# Designing a nanobody against a Hyalangium cytochrome c domain

The surface this nanobody covers is a patchwork of helix and loop on a cytochrome c domain-containing protein from Hyalangium. The target sequence may represent just one domain of that protein. All structures and binding outcomes here are computed predictions, with nothing measured in an assay.

Target sequence: MSPWLKSLLGAFAGASLLLSACGGGEDTQTKCPTSGTSLSYQNFGQSFMSVYCTRCHNSALSGSERHGAPGDLNFNTMEGIHAEAKEIDKQSGASATVTNESMPPDGEKPSVEDRRKLSEWLACGAP

Starting nanobody: QVKLEESGGGLVQAGGSLRLSCAASGSVDNIYLMGWFRQAPGKEREFVADIILLGSIKYYADSVKGRFTIYRDNYKNTVYLQMNSLKPEDTAVYYCNARNLNLPLVYWGQGTQVTVSS

This is the structural model for those sequences.
């Protein structure tokens, strides 16, 4: 048993190595509807990314300007969004049974409804 | 193609106030975020505050929360940083920045000096 588990919990709640308390997200399992989606980069994705994500996840930023965001995760481009669609879903997406709130880590946060739209848009290939 | 002009810096006593302005001109239609960084001698440039223009969503460094306020003029391409309860630690060159929505471009102003004497 690791010292981390003991120091993290004052209670008997879990000797398990399930790491759900570490803030990592889960795949929402969202499927693209058979009829497709009306969501697009132009009508949804760019606004979502500009309000919640590209403050940090922007390819034009370097060093401390990124507030700790990994240098290869950039969502100011469609290429960057497509490359990381699964990770975006696990950090920010939602479904009927999953709500991932790891990102954004602070500040203004998307509504659950907008997180569900994000997951649908991503599941349909982020058109 | 975007020019940022800072103003409002100067010398002020600890506990005092200053208001910085940053006016954007040129091809400003695609700017979605404006903000402020600062750099003290011998230190790295650090984040102070920014504002996402759509919806006026504001962010602050922990060191300035409750003392500094960023806001925009709805009729101008200008953002302001109201700095209250100034401390000697706030002494730095303050740089305005702006970000393009459609291109991977960040624009920087030339900076304005803020000096807080004890």
């Amino acid at each position: 048993m690791s010292p981390w588990l003991k120091s993290l919990l004052g209670a008997f709640a879990g000797a398990s190595l399930l790491l759900s308390a570490c803030g990592g997200g889960e795949d929402t399992q969202t499927k693209c509807p058979t009829s497709g989606t009306s969501l697009s980069y132009q009508n949804f994705g760019q606004s979502f990314m500009s309000v919640y994500c590209t403050r940090c996840h922007n390819s034009a930023l370097s060093g401390s300007e990124r507030h700790g965001a990994p240098g290869d995760l950039n969502f100011n481009t469609m290429e960057g969004i497509h490359a990381e669609a699964k990770e975006i879903d696990k950090q920010s997406g939602a479904s009927a049974t999953v709500t991932n709130e790891s990102m954004p880590p602070d500040g203004e946060k998307p509504s659950v409804e907008d997180r569900r739209k994000l997951s649908e848009w991503l599941a349909c290939g982020a058109p | 193609q975007v020019k940022l002009e800072e103003s409002g810096g100067g010398l002020v006593q600890a506990g005092g106030s200053l208001r910085l302005s940053c006016a954007a001109s040129g091809s400003v239609d695609n700017i979605y975020l404006m903000g402020w960084f600062r750099q003290a001698p011998g230190k790295e440039r650090e984040f102070v505050a920014d504002i996402i223009l759509l919806g006026s969503i504001k962010y602050y460094a922990d060191s300035v929360k409750g003392r500094f306020t960023i806001y925009r003029d709805n009729y101008k391409n200008t953002v302001y940083l109201q700095m209250n309860s100034l401390k000697p630690e706030d002494t730095a060159v303050y740089y305005c920045n702006a970000r393009n929505l459609n291109l991977p471009l960040v624009y920087w102003g030339q900076g304005t000096q803020v000096t807080v004497s004890s």

Numbering is sequential along each chain, with no antibody scheme applied. The target presents Gln46, Ser50, Val51, Tyr52 and Glu65 from helices, and Thr54, Arg55, Asn58, Ala60, Leu61, His67 and Asp106 to Glu108 from loops. Every swap is in the binder, and each design is compared with the reference, the best design so far.

## p.Ile57Pro and p.Tyr59Phe

How would p.Ile57Pro and p.Tyr59Phe, both in CDR2, change predicted engagement with the target? They leave it about unchanged.

Binder Ile57 rests against target Glu108, whereas proline only grazes Glu108 and Val51. Phe59 keeps the tyrosine's contacts with target Arg55 and Gly107, suggesting that the hydroxyl is dispensable. The starting design remains the reference.

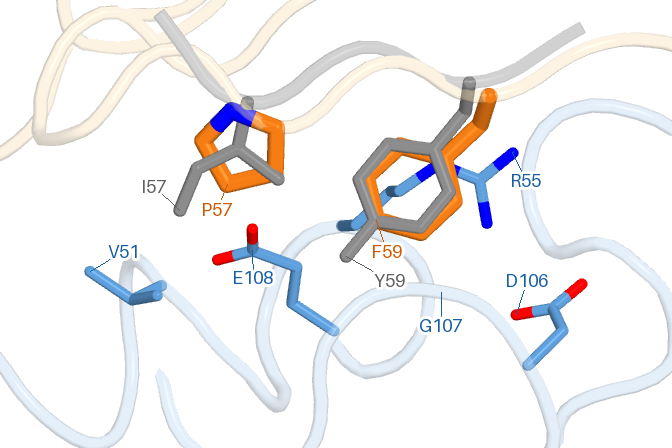
The p.Ile57Pro and p.Tyr59Phe swaps near target Val51, Arg55, Gly107 and Glu108, with old side chains gray, new ones orange and target residues blue. Only one of the repeated predictions is pictured each time, with dashes for its possible hydrogen bonds; the text follows the consensus of the predictions, so the two can differ.

## p.Gly55Arg

If p.Gly55Arg goes into CDR2, is the modelled complex more or less stable? Much more stable.

Glycine has no side chain and makes no lasting contact. Arginine lies against target Val51, hydrogen-bonds to Tyr52 and forms a salt bridge with Glu108. A long side chain reaching this patch plausibly explains the gain, though the charge need not be the cause. This design becomes the reference.

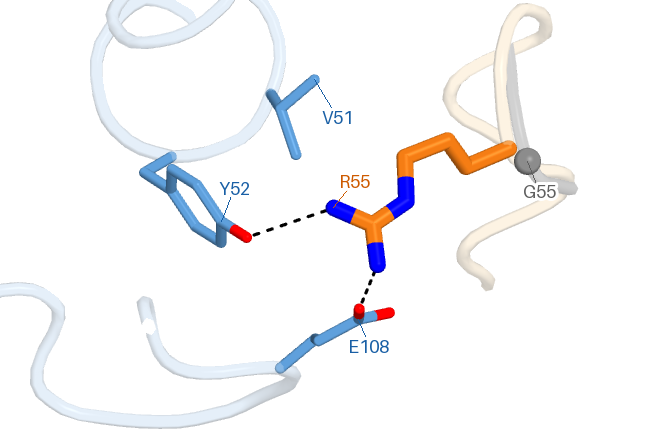
The p.Gly55Arg swap with target Val51, Tyr52 and Glu108.

## p.Tyr59Arg and p.Pro104Ser

After p.Tyr59Arg in CDR2 and p.Pro104Ser in CDR3, is the nanobody predicted to bind more or less avidly? Far less avidly, it seems.

In the reference, binder Tyr59 covers target Arg55 and Gly107, while Pro104 brushes Ser59, Ala60 and Asn76. The variant cannot be placed reliably, so its contacts are unknown. A positive charge beside target Arg55 may be repelled, or losing proline may loosen CDR3. Neither swap is kept.

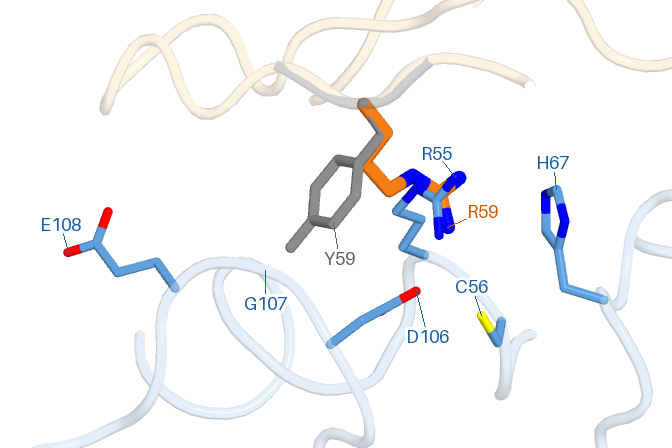
The p.Tyr59Arg swap, overlaid on the reference pose, with target Arg55, His67 and Asp106 to Glu108.

## p.Leu101Pro

What does p.Leu101Pro in CDR3 do to predicted engagement? It weakens it greatly.

Binder Leu101 leans on target Gln46, but with proline no dependable binding arrangement emerges. Proline shortens the side chain's reach and restricts the backbone, either of which could upset this loop. Leucine stays.

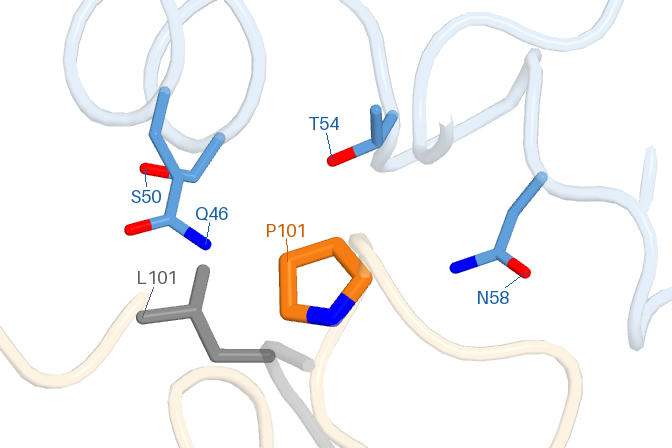
The p.Leu101Pro swap, overlaid on the reference pose, with target Gln46, Ser50, Thr54 and Asn58.

## p.Asp50Glu and p.Arg99Leu

With p.Asp50Glu in CDR2 and p.Arg99Leu in CDR3, is the complex expected to be more or less stable? More stable.

Binder Glu50 retains aspartate's salt bridge with target Arg55 and, being longer, also hydrogen-bonds to His67. Leu99 gives up arginine's hydrogen bonds to the backbone of target Thr54 and Arg55 but stays against Leu61, a natural nonpolar partner.

Elsewhere, binder Leu105 settles on target Ala60, while binder Ile52 leaves Val51 and Asn102 loses its hydrogen bond to Gln46. The credit cannot be divided between the swaps, and both enter the reference.

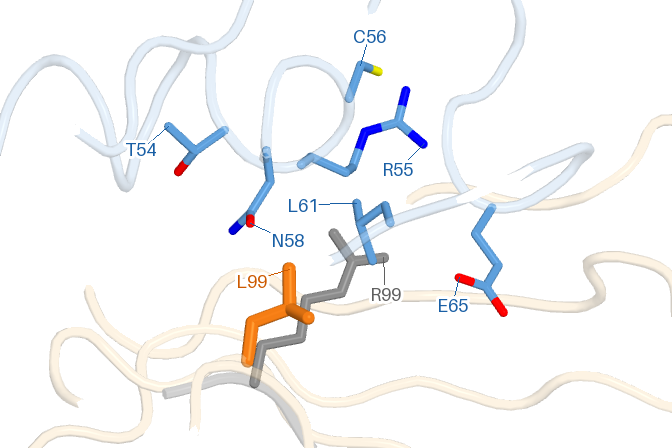
The p.Arg99Leu swap with target Thr54, Arg55, Asn58 and Leu61.

## p.Leu101Ile

Does p.Leu101Ile make the modelled binding more or less avid? Apparently neither.

Isoleucine keeps the contact with target Gln46 and adds Ser50. Binder Ile52 and Asn102 regain their contacts, while Leu105 slips off target Ala60. A nonpolar side chain of the same size seems to serve equally well, and the reference stands.

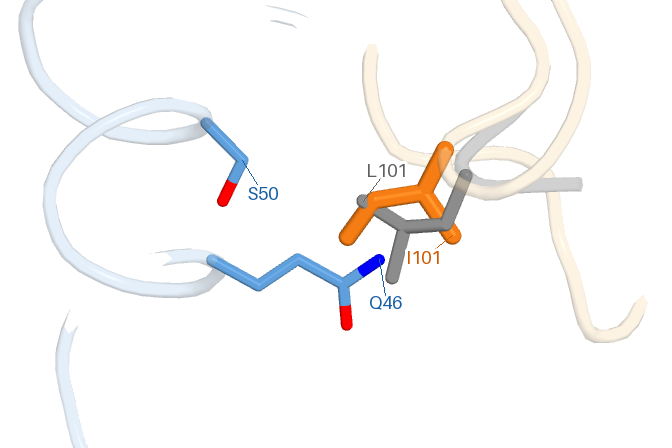
The p.Leu101Ile swap with target Gln46 and Ser50.

## p.Leu33Met

How would p.Leu33Met in CDR1 alter predicted engagement? It leaves it essentially unchanged.

Leucine and methionine both lie against target Arg55. Either can offer a nonpolar surface to arginine's hydrocarbon stem, which may explain the tolerance. Leucine is retained.

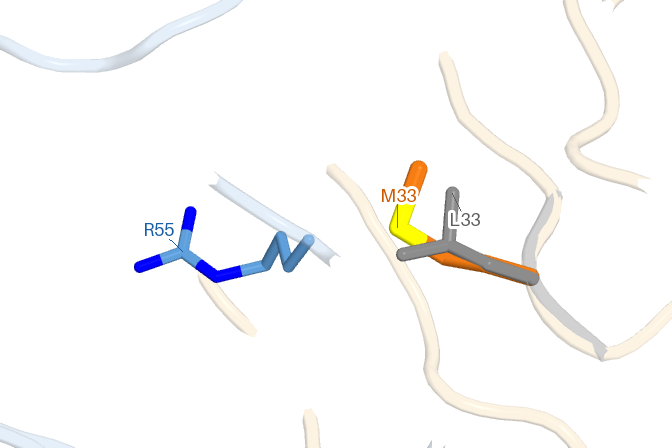
The p.Leu33Met swap beside target Arg55.

## p.Arg55Gly

If p.Arg55Gly goes into the binder, is the predicted complex more or less stable? Less stable.

The reversal removes the contact with target Val51 and the salt bridge with Glu108. Binder Ile52 moves onto Val51, but Tyr32 loses its hydrogen bond to the backbone of target Thr54. This again suggests that a side chain helps at binder position 55, and arginine stays.

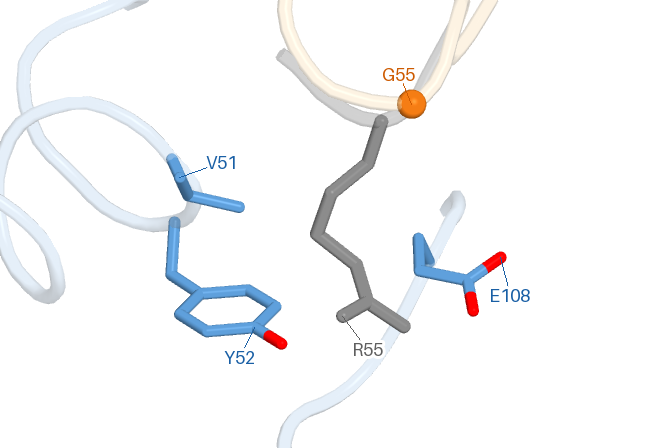
The p.Arg55Gly swap with target Val51, Tyr52 and Glu108.

## p.Tyr32Asn and p.Glu50Asp

After p.Tyr32Asn in CDR1 and p.Glu50Asp, is binding expected to be more or less avid? Much less avid, it appears.

Binder Tyr32 sits against target Ser50 and hydrogen-bonds to Thr54 and Asn58, whereas the shorter asparagine holds no lasting contact. Asp50 keeps the salt bridge to target Arg55 but loses His67.

CDR3 also shifts, gaining backbone hydrogen bonds to target Thr54 and Asn58 while losing contacts with Gln46 and Ala60. The missing tyrosine is a likely cause, though this pair cannot establish it. Both swaps are dropped.

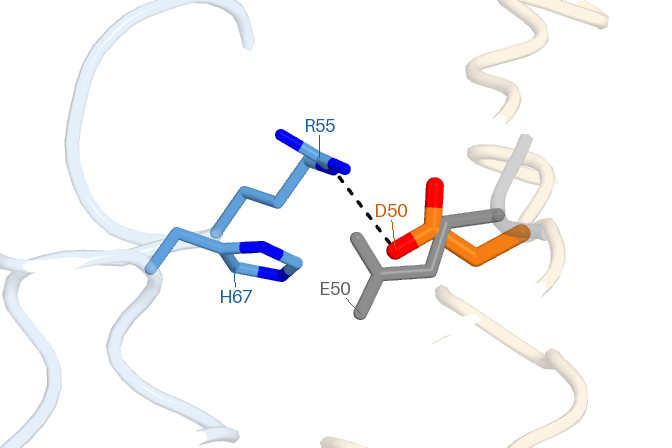
The p.Glu50Asp swap with target Arg55 and His67.

## p.Arg55Tyr and p.Leu105Ile

How would p.Arg55Tyr, together with p.Leu105Ile in CDR3, affect modelled engagement? It stays about the same.

Binder Tyr55 has no persistent contact in place of arginine's with target Val51 and Glu108, and Ile105 only skims Ala60, where leucine rests. Binder Ile52 and Asn102 recover contacts with target Val51 and Gln46.

The contacts do not readily explain why this pair is tolerated when glycine at position 55 is not, but the salt bridge appears not to be indispensable. The reference is unchanged.

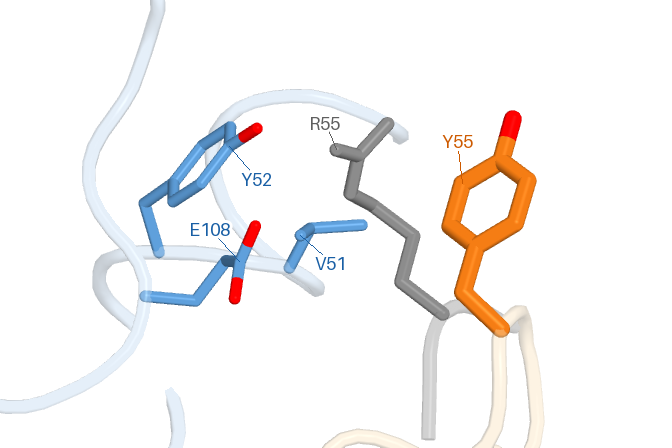
The p.Arg55Tyr swap with target Val51, Tyr52 and Glu108.

## p.Arg55Ser and p.Leu101Ser

If the binder takes p.Arg55Ser and p.Leu101Ser, is the computed complex more or less stable? Far less stable.

Binder Ser55 hardly reaches target Val51 and has no salt bridge to Glu108, while Ser101 only grazes Gln46. Binder Tyr32 also loses its hydrogen bond to the backbone of target Thr54. Small polar side chains probably leave both sites underfilled, though their separate costs are unknown. Neither is kept.

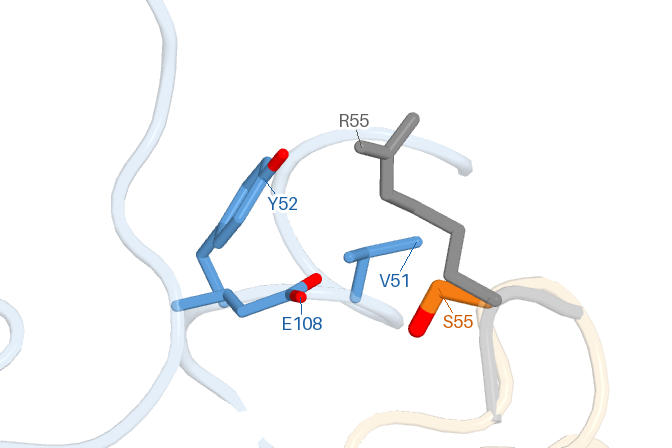
The p.Arg55Ser swap with target Val51, Tyr52 and Glu108.

## p.Tyr32Ser

After p.Tyr32Ser, is the nanobody predicted to bind more or less avidly? Far less avidly, it seems.

Serine has a hydroxyl but lacks tyrosine's ring and reach, and this position's contacts with target Ser50, Thr54 and Asn58 vanish. CDR3 shifts as it does with asparagine here, with binder Leu101 moving from target Gln46 to Ser50. As the only swap, this shows that replacing the tyrosine can suffice for a large predicted loss. Tyr32 stays.

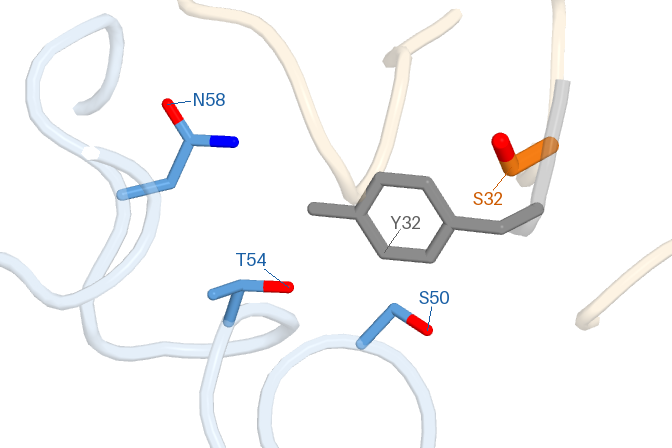
The p.Tyr32Ser swap with target Ser50, Thr54 and Asn58.

## p.Val106Leu

How would p.Val106Leu in CDR3 change predicted engagement? It strengthens it.

Valine touches target Ala60, and the longer leucine spans both Ala60 and Leu61. Fuller coverage of this nonpolar patch, beside binder Leu99, is a plausible reason. This design becomes the reference.

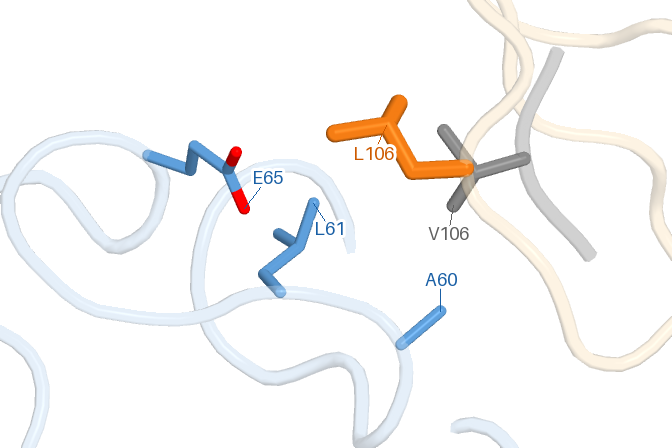
The p.Val106Leu swap with target Ala60, Leu61 and Glu65.

## p.Leu99His and p.Leu106Val

With p.Leu99His and p.Leu106Val, is the modelled complex more or less stable? Less stable.

Binder His99 still meets target Leu61, and Val106 here touches both Ala60 and Leu61, so merely reaching these residues does not explain the difference. The leucines may fit more snugly. Binder Tyr32 also loses its hydrogen bond to target Asn58. Undoing p.Val106Leu could account for the decline, leaving histidine's own effect uncertain. Both leucines stay.

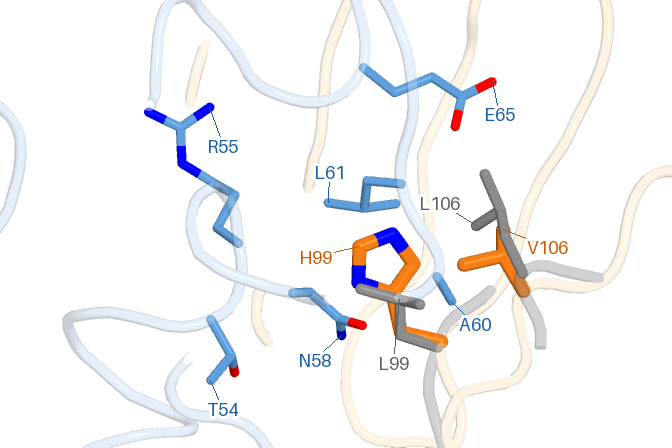
The p.Leu99His and p.Leu106Val swaps with target Asn58, Ala60 and Leu61.

## p.Leu99Arg and p.Leu105Asp

After p.Leu99Arg and p.Leu105Asp, is predicted binding more or less avid? Much less avid, it appears.

Binder Arg99 keeps the contact with target Leu61 and restores hydrogen bonds to the backbone of Thr54 and Arg55. Asp105 trades leucine's light touch on target Ala60 for a hydrogen bond to Asn76, while binder Tyr32 loses its bond to the Thr54 backbone.

The new bonds may not repay the cost of drawing charged groups out of water near a nonpolar patch. Neither swap can be singled out, and neither is kept.

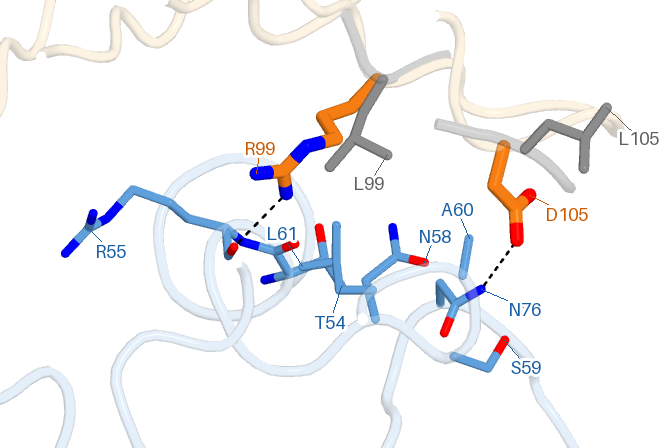
The p.Leu99Arg and p.Leu105Asp swaps with target Thr54, Arg55, Ala60, Leu61 and Asn76.

## What this target wants from a binder

The best design carries p.Asp50Glu, p.Gly55Arg, p.Arg99Leu and p.Val106Leu. It is predicted to bind far better than the start, with a confidently modelled interface.

Its sequence: QVKLEESGGGLVQAGGSLRLSCAASGSVDNIYLMGWFRQAPGKEREFVAEIILLRSIKYYADSVKGRFTIYRDNYKNTVYLQMNSLKPEDTAVYYCNALNLNLPLLYWGQGTQVTVSS

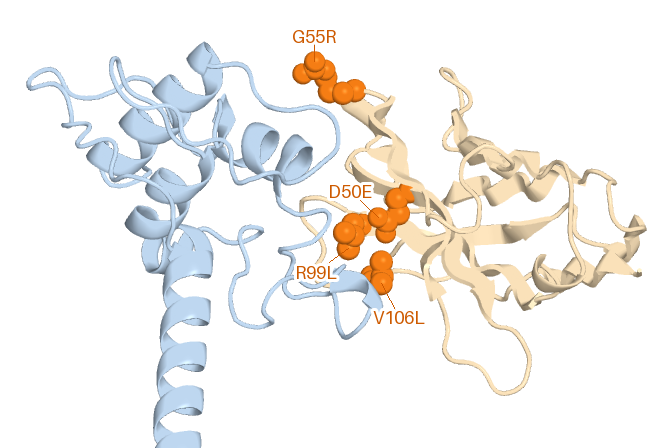
The whole final complex, with the target pale blue, the binder pale orange and side chains that differ from the start as orange spheres.

The predictions favor keeping binder Tyr32 against target Ser50, Thr54 and Asn58. Around target Arg55, they favor an acid at binder position 50, leucine or methionine at 33 and an aromatic ring at 59. Glutamate at 50 also reaches target His67, though its benefit is seen only together with Leu99.

At binder position 55 they favor arginine, facing target Val51 and Glu108, although tyrosine is tolerated alongside Ile105. In CDR3 they favor leucines at 99 and 106 over the target's Ala60 and Leu61 patch, and leucine or isoleucine at 101 against Gln46. Framework residues complete the interface, with binder Phe37 and Trp108 on target Glu65 and Phe47 on His67.

The predictions disfavor serine at binder position 32, glycine at 55 and proline at 101. They also disfavor the pairs Asn32 with Asp50, Arg59 with Ser104, Ser55 with Ser101, His99 with Val106, and Arg99 with Asp105.